# Substitutions in a minibinder against a bacterial fibronectin type-III domain-containing protein

A phenylalanine, contacted by a loop, a strand and a helix of a 67-residue minibinder, marks the site examined here. The target is a bacterial fibronectin type-III domain-containing protein. The structures and binding effects described, however plausible, are computed rather than measured.

Target sequence: MRVRVEDKCLAEVEIYGNGDTLGRYVKSEIVDTFSLAEGVWTIEIKAWDRGGNHTVEEINLKVEKLPAPLLISPANGDTFESIFNNVNVKFCWRGVEGAVGYEIQIDNTPDFSTPMVDTFIYSNSFIFQFPSKYRIYSWRVRGKDITGRWGKWSSVWGFVTTTIPSGYSTGTMKIRGDAYEN

Starting binder sequence: DYLDIAEVILRNGPHQTTVEGLPGKARLIRRNKADPDAEPEVRDVPVNTEEEFPAVLREAFEELEAL

Modelled complex:
Amino acid sequence: MRVRVEDKCLAEVEIYGNGDTLGRYVKSEIVDTFSLAEGVWTIEIKAWDRGGNHTVEEINLKVEKLPAPLLISPANGDTFESIFNNVNVKFCWRGVEGAVGYEIQIDNTPDFSTPMVDTFIYSNSFIFQFPSKYRIYSWRVRGKDITGRWGKWSSVWGFVTTTIPSGYSTGTMKIRGDAYEN
Amino acid sequence: DYLDIAEVILRNGPHQTTVEGLPGKARLIRRNKADPDAEPEVRDVPVNTEEEFPAVLREAFEELEAL
Repeated sequence: MRVRVEDKCLAEVEIYGNGDTLGRYVKSEIVDTFSLAEGVWTIEIKAWDRGGNHTVEEINLKVEKLPAPLLISPANGDTFESIFNNVNVKFCWRGVEGAVGYEIQIDNTPDFSTPMVDTFIYSNSFIFQFPSKYRIYSWRVRGKDITGRWGKWSSVWGFVTTTIPSGYSTGTMKIRGDAYEN
Repeated sequence: DYLDIAEVILRNGPHQTTVEGLPGKARLIRRNKADPDAEPEVRDVPVNTEEEFPAVLREAFEELEAL
């Protein structure tokens, strides 16, 4: 929550959340940012001028967890193969409004109790290089808000890496919005 | 860009490598969680182009898998 108050005659501003003091200011101009816990809030902003007159503004708001990100790629059930010993997989998801970054987890099981790869990233994509061997992976993403709280996890999507079948001599690269190679 | 990554944690059993992307390099911090009193091993690997960072991660993970 950001609050802006401007008045050259301003003597004091007090800001309350659900009856508790959030801030007190003795400035002619205030721009401040507040981290609120999840829940329902009644915010009162009380401003006094130098003549002892005051105004009260009331704001009602609800603070919720960030929603689950929508995954883009690899699509659930996608298969990746390469003529190289390794294949780059680019993980993409739709950005979540209010997120300052994302956690992506990649594991060889869908329970993620000890994920193989656990990454915090400020953008909405991540590249990891896998062996061109038959392996099944699962992945999921969540946003982090400005207060440092984790949002909801995405769906769990799976994908497969594999080698080129016996008898092939051609290079194959599966491109799902990314063309990285080593 | 790999500088958008705050950290990558790679795991195989009790073995863990934390990879930090830094300007021109990646810092790798290796721990064995079964031996918490051991000092972590720290090394820096040059990263001259963005495209090198996934290979640094792959090599770090292969080292963990060998343990």

In the starting model, the binder's first strand pairs through backbone hydrogen bonds with target M116, D118 and F120. Binder I5, V8 and L57 surround the phenylalanine, target F126, and the binder's first helix also covers target I127, F128 and Q129. Each mutant is made from the working design, the best so far, which is initially the starting sequence.

## 1. V8T+I9T

With V8T+I9T, predicted binding stays about level. Binder T8 gives up valine's contact with target F126 but hydrogen-bonds to target T119. Binder T9 keeps the backbone bond to target D118 without packing against it. Elsewhere, binder D4 gains hydrogen bonds, while binder R11 loses its salt bridge to target D118. These gains and losses may offset one another, and neither substitution is kept.

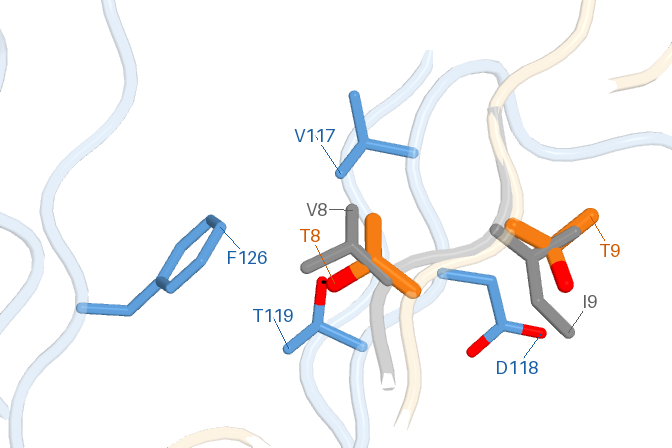
V8T+I9T beside target V117, D118, T119 and F126, with old side chains gray, new ones orange and target residues blue. Dashes in these pictures mark polar contacts in a single prediction; some don't hold up in repeat predictions, and the text doesn't count them.

## 2. I5V+L10I

I5V+L10I appears beneficial to modelled binding. In the binder's loop, the smaller V5 still meets target I121 and F126. On the strand, I10 retains target F128 and lets go of V117, while binder F61 and E62 newly reach target P131. Beta-branched isoleucine may suit the strand better than leucine, although neither substitution is tested alone. This mutant becomes the working design.

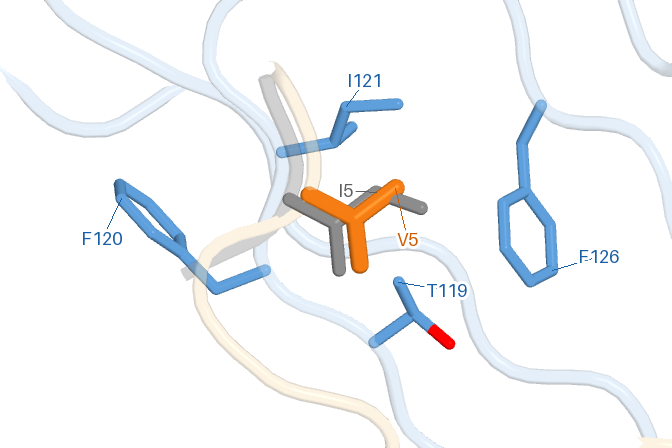
I5V beside target T119, F120, I121 and F126.

## 3. A6L+E7F+V8A+R11H

Calculations indicate that A6L+E7F+V8A+R11H strongly disfavors complex formation. All four positions lie on the binder's pairing strand, and the mutant has no reliable placement on the target. Leucine may crowd target F120 and Y122 where A6 fitted, while alanine at position 8 would cover less of target T119 and F126. The working design is unchanged.

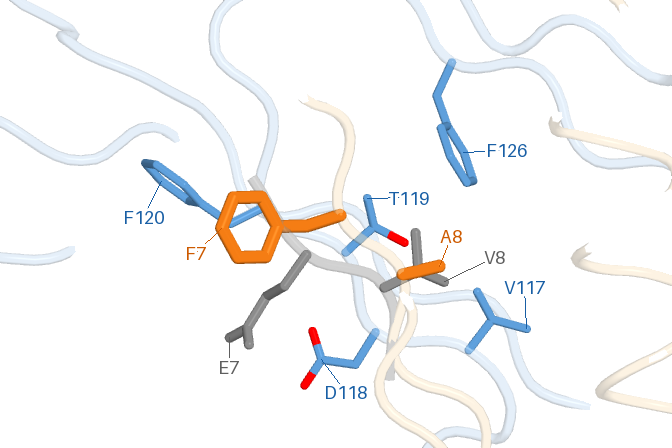
E7F and V8A, overlaid on the earlier pose, with target V117, D118, T119, F120 and F126.

## 4. D4S+V5I+E7Q+L57V

Predicted binding drops sharply with D4S+V5I+E7Q+L57V, and the new contacts are uncertain. Binder L57 normally extends from the helix onto target F126 and F128; valine is shorter and a poorer helix former, so it may weaken that cluster. V5I merely restores the starting residue, while D4S and E7Q remove charges at positions that bond to the target backbone. None is retained.

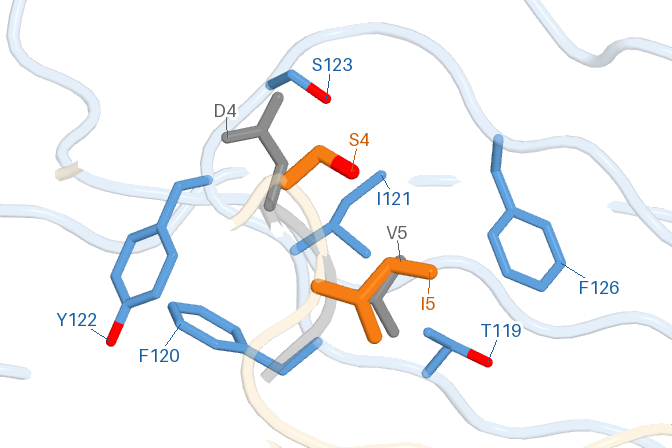
V5I and D4S near target T119, F120, I121, Y122, S123 and F126.

## 5. V5L+I10L+P54E+L57V

V5L+I10L+P54E+L57V appears highly detrimental to computed binding and is set aside. The original residues together cover target I121, F126, I127 and F128. Without a dependable model of the mutant, one can only infer that reshaping three aliphatic side chains, and placing a charge where P54 meets target I127, spoils the fit to this nonpolar surface.

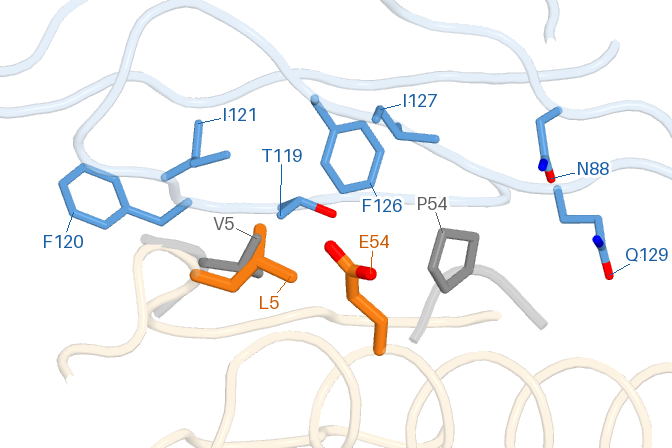
V5L and P54E with target N88, T119, F120, I121, F126, I127 and Q129.

## 6. R11E+E62L

In the calculations, R11E+E62L weighs heavily against complex formation. Binder R11 had hydrogen-bonded to the backbone of target P115 and paired with the charge of target D118. A glutamate side chain can do neither and may repel D118. E62L also alters the helix beside target P131, so the cause is not isolated. No convincing complex emerges, and the working design stands.

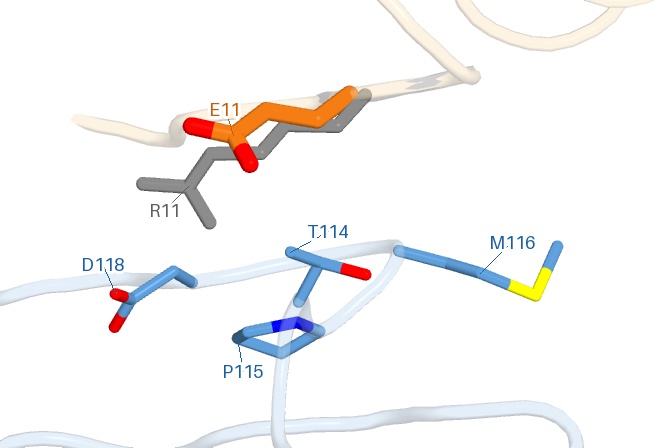
R11E, placed on the earlier pose, near target T114, P115, M116 and D118.

## 7. D4E+A6E+L57I+R58Y

Given D4E+A6E+L57I+R58Y, expected binding falls steeply, leaving the binder's position unresolved. D4E lengthens the loop residue beside target S123, and A6E puts a charge where a methyl group met target F120 and Y122. In the helix, L57I moves the branch point over target F126 and F128, and R58Y brings a rigid ring toward target Q129. Any of these could disturb the fit, and all are discarded.

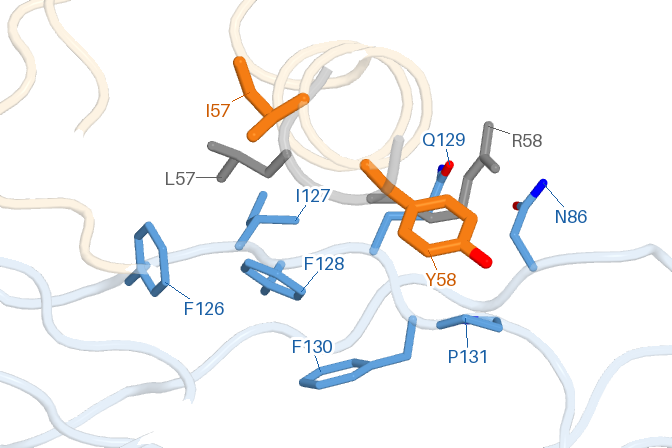
R58Y and L57I, superimposed on the earlier pose, with target N86, F126, I127, F128, Q129, F130 and P131.

## 8. E7D+A55L+E62W+E65K

E7D+A55L+E62W+E65K looks very damaging to predicted binding and is not kept. Binder E7 pairs with target F120 through its backbone, and aspartate generally suits strands poorly. A55L and E62W add bulk near target Q129 and P131, while E65K turns a salt-bridge partner of target R135 into a like charge. With no trustworthy structure, these remain candidate explanations.

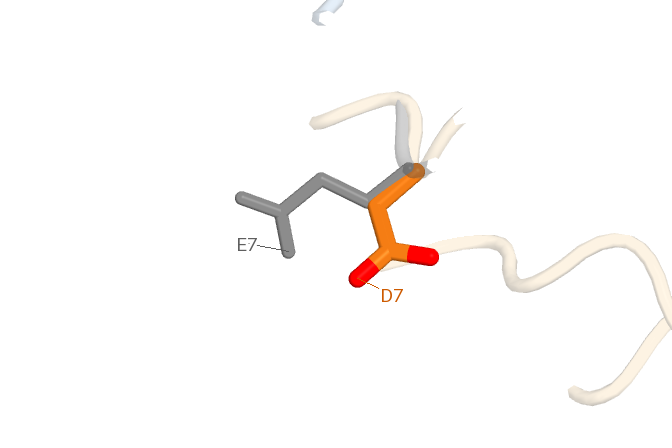
E7D on the earlier pose, with no target residue close enough to be drawn.

## 9. V8T+R58V

Calculations show V8T+R58V strongly disfavoring the complex, with no well-defined binding mode. Binder R58 had lain against target N86, Q129 and F130, hydrogen-bonding to Q129. Because V8T is tolerated in mutant 1, suspicion falls on V58, whose beta-branched side chain may sit badly in the helix. The backgrounds differ, however, so the inference is tentative. Neither substitution is carried forward.

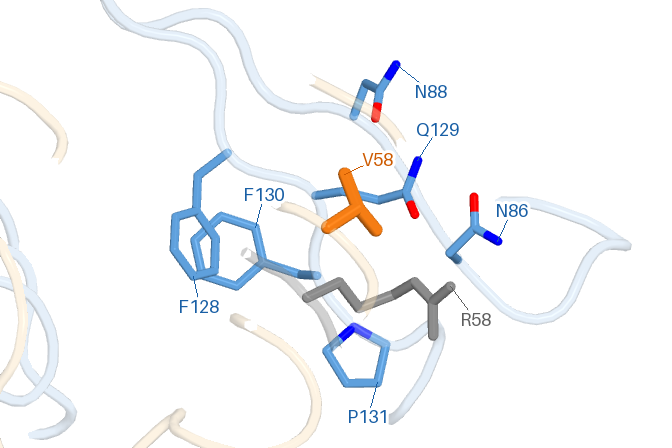
R58V, overlaid on the earlier pose, beside target N86, N88, F128, Q129, F130 and P131.

## 10. D4L+I10L

Modelled binding declines greatly with D4L+I10L, and the mutant cannot be placed with confidence. Binder D4 sits against the target loop at Y122 and S123, where leucine would offer no side-chain hydrogen bonds. I10L returns the starting residue beside target F128 and may undo part of the gain in mutant 2. The working design keeps D4 and I10.

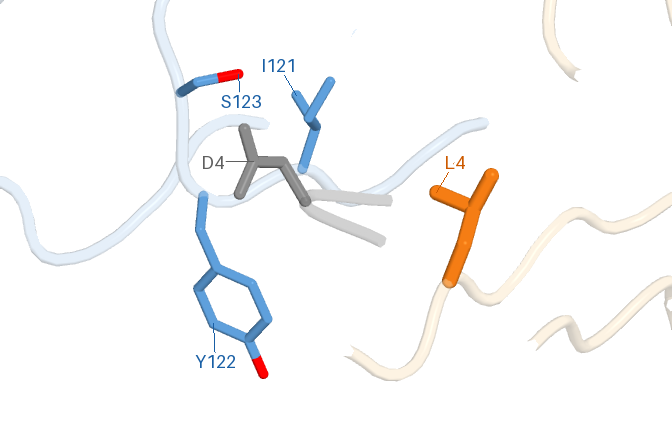
D4L, set on the earlier pose, beside target I121, Y122 and S123.

## 11. V5D+P54E

V5D+P54E appears severely detrimental to predicted binding and is dropped. Binder V5 had rested on target I121 and F126, and binder P54 on target I127. Although the new geometry is uncertain, both substitutions would press carboxylates against nonpolar side chains, probably costing hydration without supplying a polar partner.

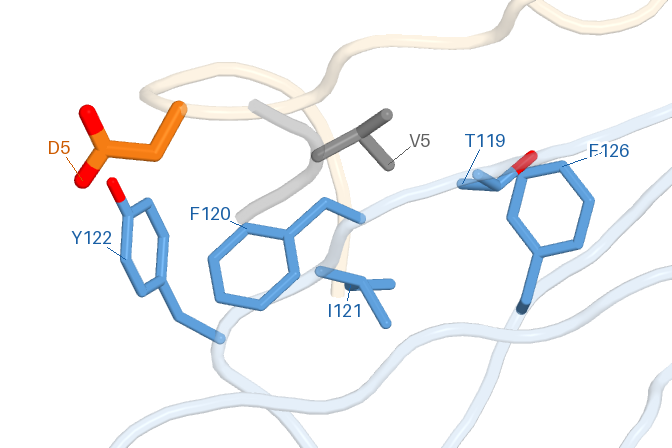
V5D on the earlier pose, with target T119, F120, I121, Y122 and F126.

## 12. I10V+P54K+A55K+F61Y

By calculation, I10V+P54K+A55K+F61Y makes complex formation far less favorable. Binder I10 and F61 both contact target F128, so shortening one and adding a hydroxyl to the other may impair their shared packing. The lysines add neighboring charges near target I127 and Q129. No reliable arrangement is available to distinguish these effects, and the mutant is not adopted.

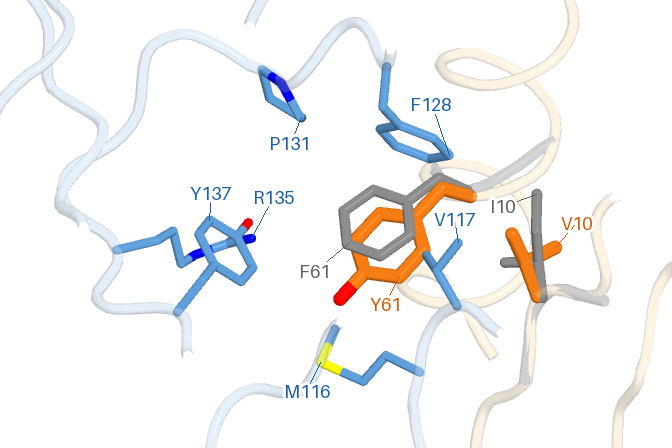
F61Y and I10V, laid over the earlier pose, with target M116, V117, F128, P131, R135 and Y137.

## 13. V5I+E7Q+L57P+R58Y

With V5I+E7Q+L57P+R58Y, computed binding drops markedly and the interface is undetermined. L57P is a plausible cause, since proline removes the leucine covering target F126 and F128 and tends to break a helix from within. The other three substitutions have appeared only in poorly performing combinations, so they cannot be cleared. The working design remains as before.

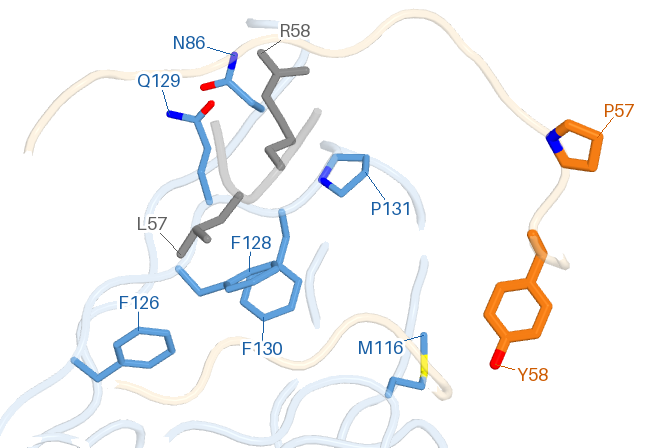
R58Y and L57P on the earlier pose, with target N86, M116, F126, F128, Q129, F130 and P131.

## 14. V8L+I9H+I10W+F61T

V8L+I9H+I10W+F61T seems very harmful to modelled binding and is rejected. Three consecutive beta-branched residues give way to larger ones, which may unsettle the binder strand along target D118 and T119. F61T also removes the ring that spans target M116, F128 and P131. This reading rests on the old contacts, as the new ones cannot be assigned.

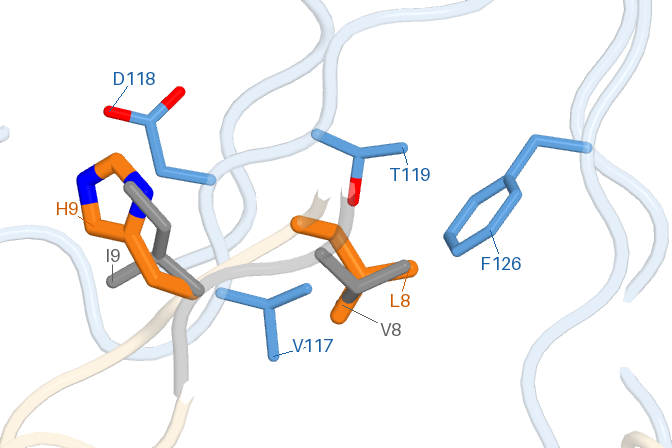
V8L and I9H, superimposed on the earlier pose, beside target V117, D118, T119 and F126.

## 15. D4S+F61V

Calculations indicate that D4S+F61V greatly disfavors association, and they yield no dependable complex. Valine probably cannot fill the space that binder F61 occupies among target M116, F128 and P131. D4S, also present in mutant 4, removes the carboxylate beside target S123 and may contribute. Neither is kept.

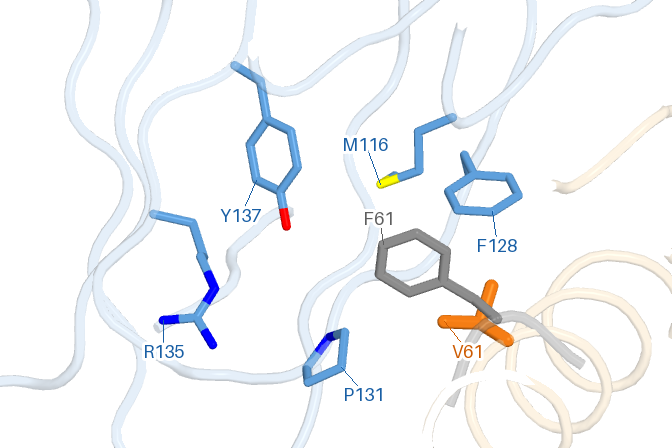
F61V with target M116, F128, P131, R135 and Y137.

## 16. Y2R+V8T+R58A+E65L

Given Y2R+V8T+R58A+E65L, predicted binding rises. Binder R2 lies against target Y122, whereas Y2 had no consistent partner. As in mutant 1, binder T8 hydrogen-bonds to target T119, and binder D4 gains contact with target I121 and bonds to the backbone of target Y122 and S123. In the helix, A58 keeps only a contact with target Q129, and L65 exchanges the salt bridge to target R135 for packing on P131.

Binder R11 loses its salt bridge, and binder E62 leaves target P131. The added loop contacts and the helix-compatible alanine and leucine may outweigh these losses, but no single substitution can be credited. All four enter the working design.

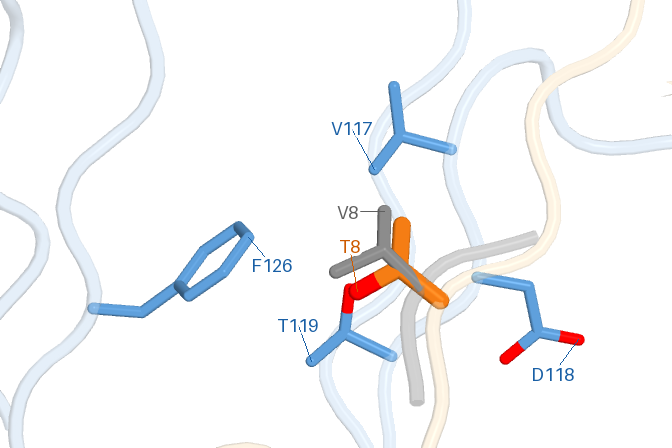
V8T beside target V117, D118, T119 and F126.

## 17. D4W+T8L+I9Q+L57K

D4W+T8L+I9Q+L57K appears strongly detrimental to predicted binding, with no credible bound arrangement. Tryptophan is unlikely to reproduce the hydrogen bonds from binder D4 to target Y122 and S123, and L8 lacks the hydroxyl that bonded to target T119. I9Q removes a good strand former, and L57K brings a charge toward target F126 and F128. None is carried forward.

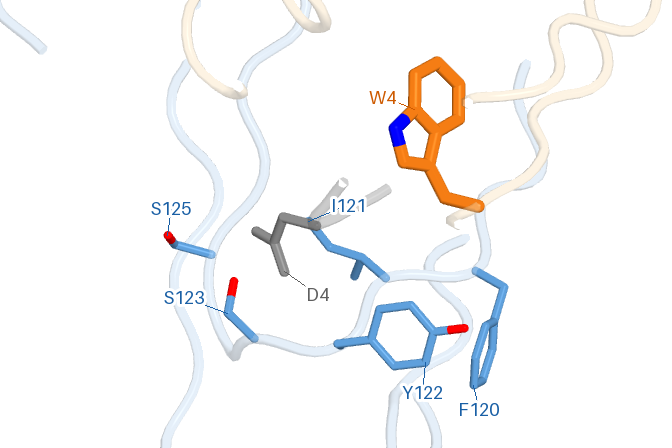
D4W, overlaid on the earlier pose, with target F120, I121, Y122, S123 and S125.

## The final design and the target's preferences

The best design overall is mutant 16, which carries Y2R+I5V+V8T+L10I+R58A+E65L relative to the start. It is predicted to bind far better than the starting design, and its interface is modelled with confidence.

Final binder sequence: DRLDVAETIIRNGPHQTTVEGLPGKARLIRRNKADPDAEPEVRDVPVNTEEEFPAVLAEAFEELLAL

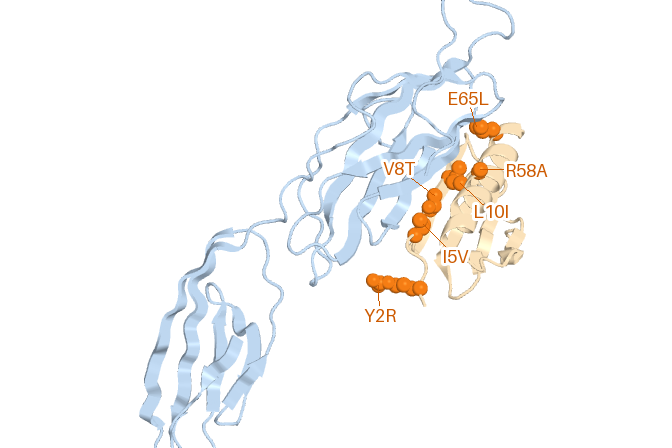
The whole final complex, with the target pale blue, the binder pale orange and side chains that differ from the start as orange spheres.

The predictions favor a binder whose residues 6 to 11 pair with the target strand from M116 to F120, with a small A6, beta-branched residues at 8 to 10, and R11 reaching the backbone of target P115. In the preceding binder loop, they favor aspartate at 4 for hydrogen bonds to target Y122 and S123, and a compact aliphatic residue at 5; arginine at 2 can add contact with target Y122.

Target F126, I127 and F128 call for nonpolar cover, supplied by binder V5, I10, P54, L57 and F61. Alanine at 58 and leucine at 65 suit the helix in the best combination, and the starting salt bridges appear dispensable.

Because every mutant combines substitutions, the preferences at single positions are inferences. Taken together, the predictions argue against charges at binder positions 5, 54 and 57, added bulk along the pairing strand, smaller replacements for F61, and proline or beta-branched residues in the helix at 57 and 58.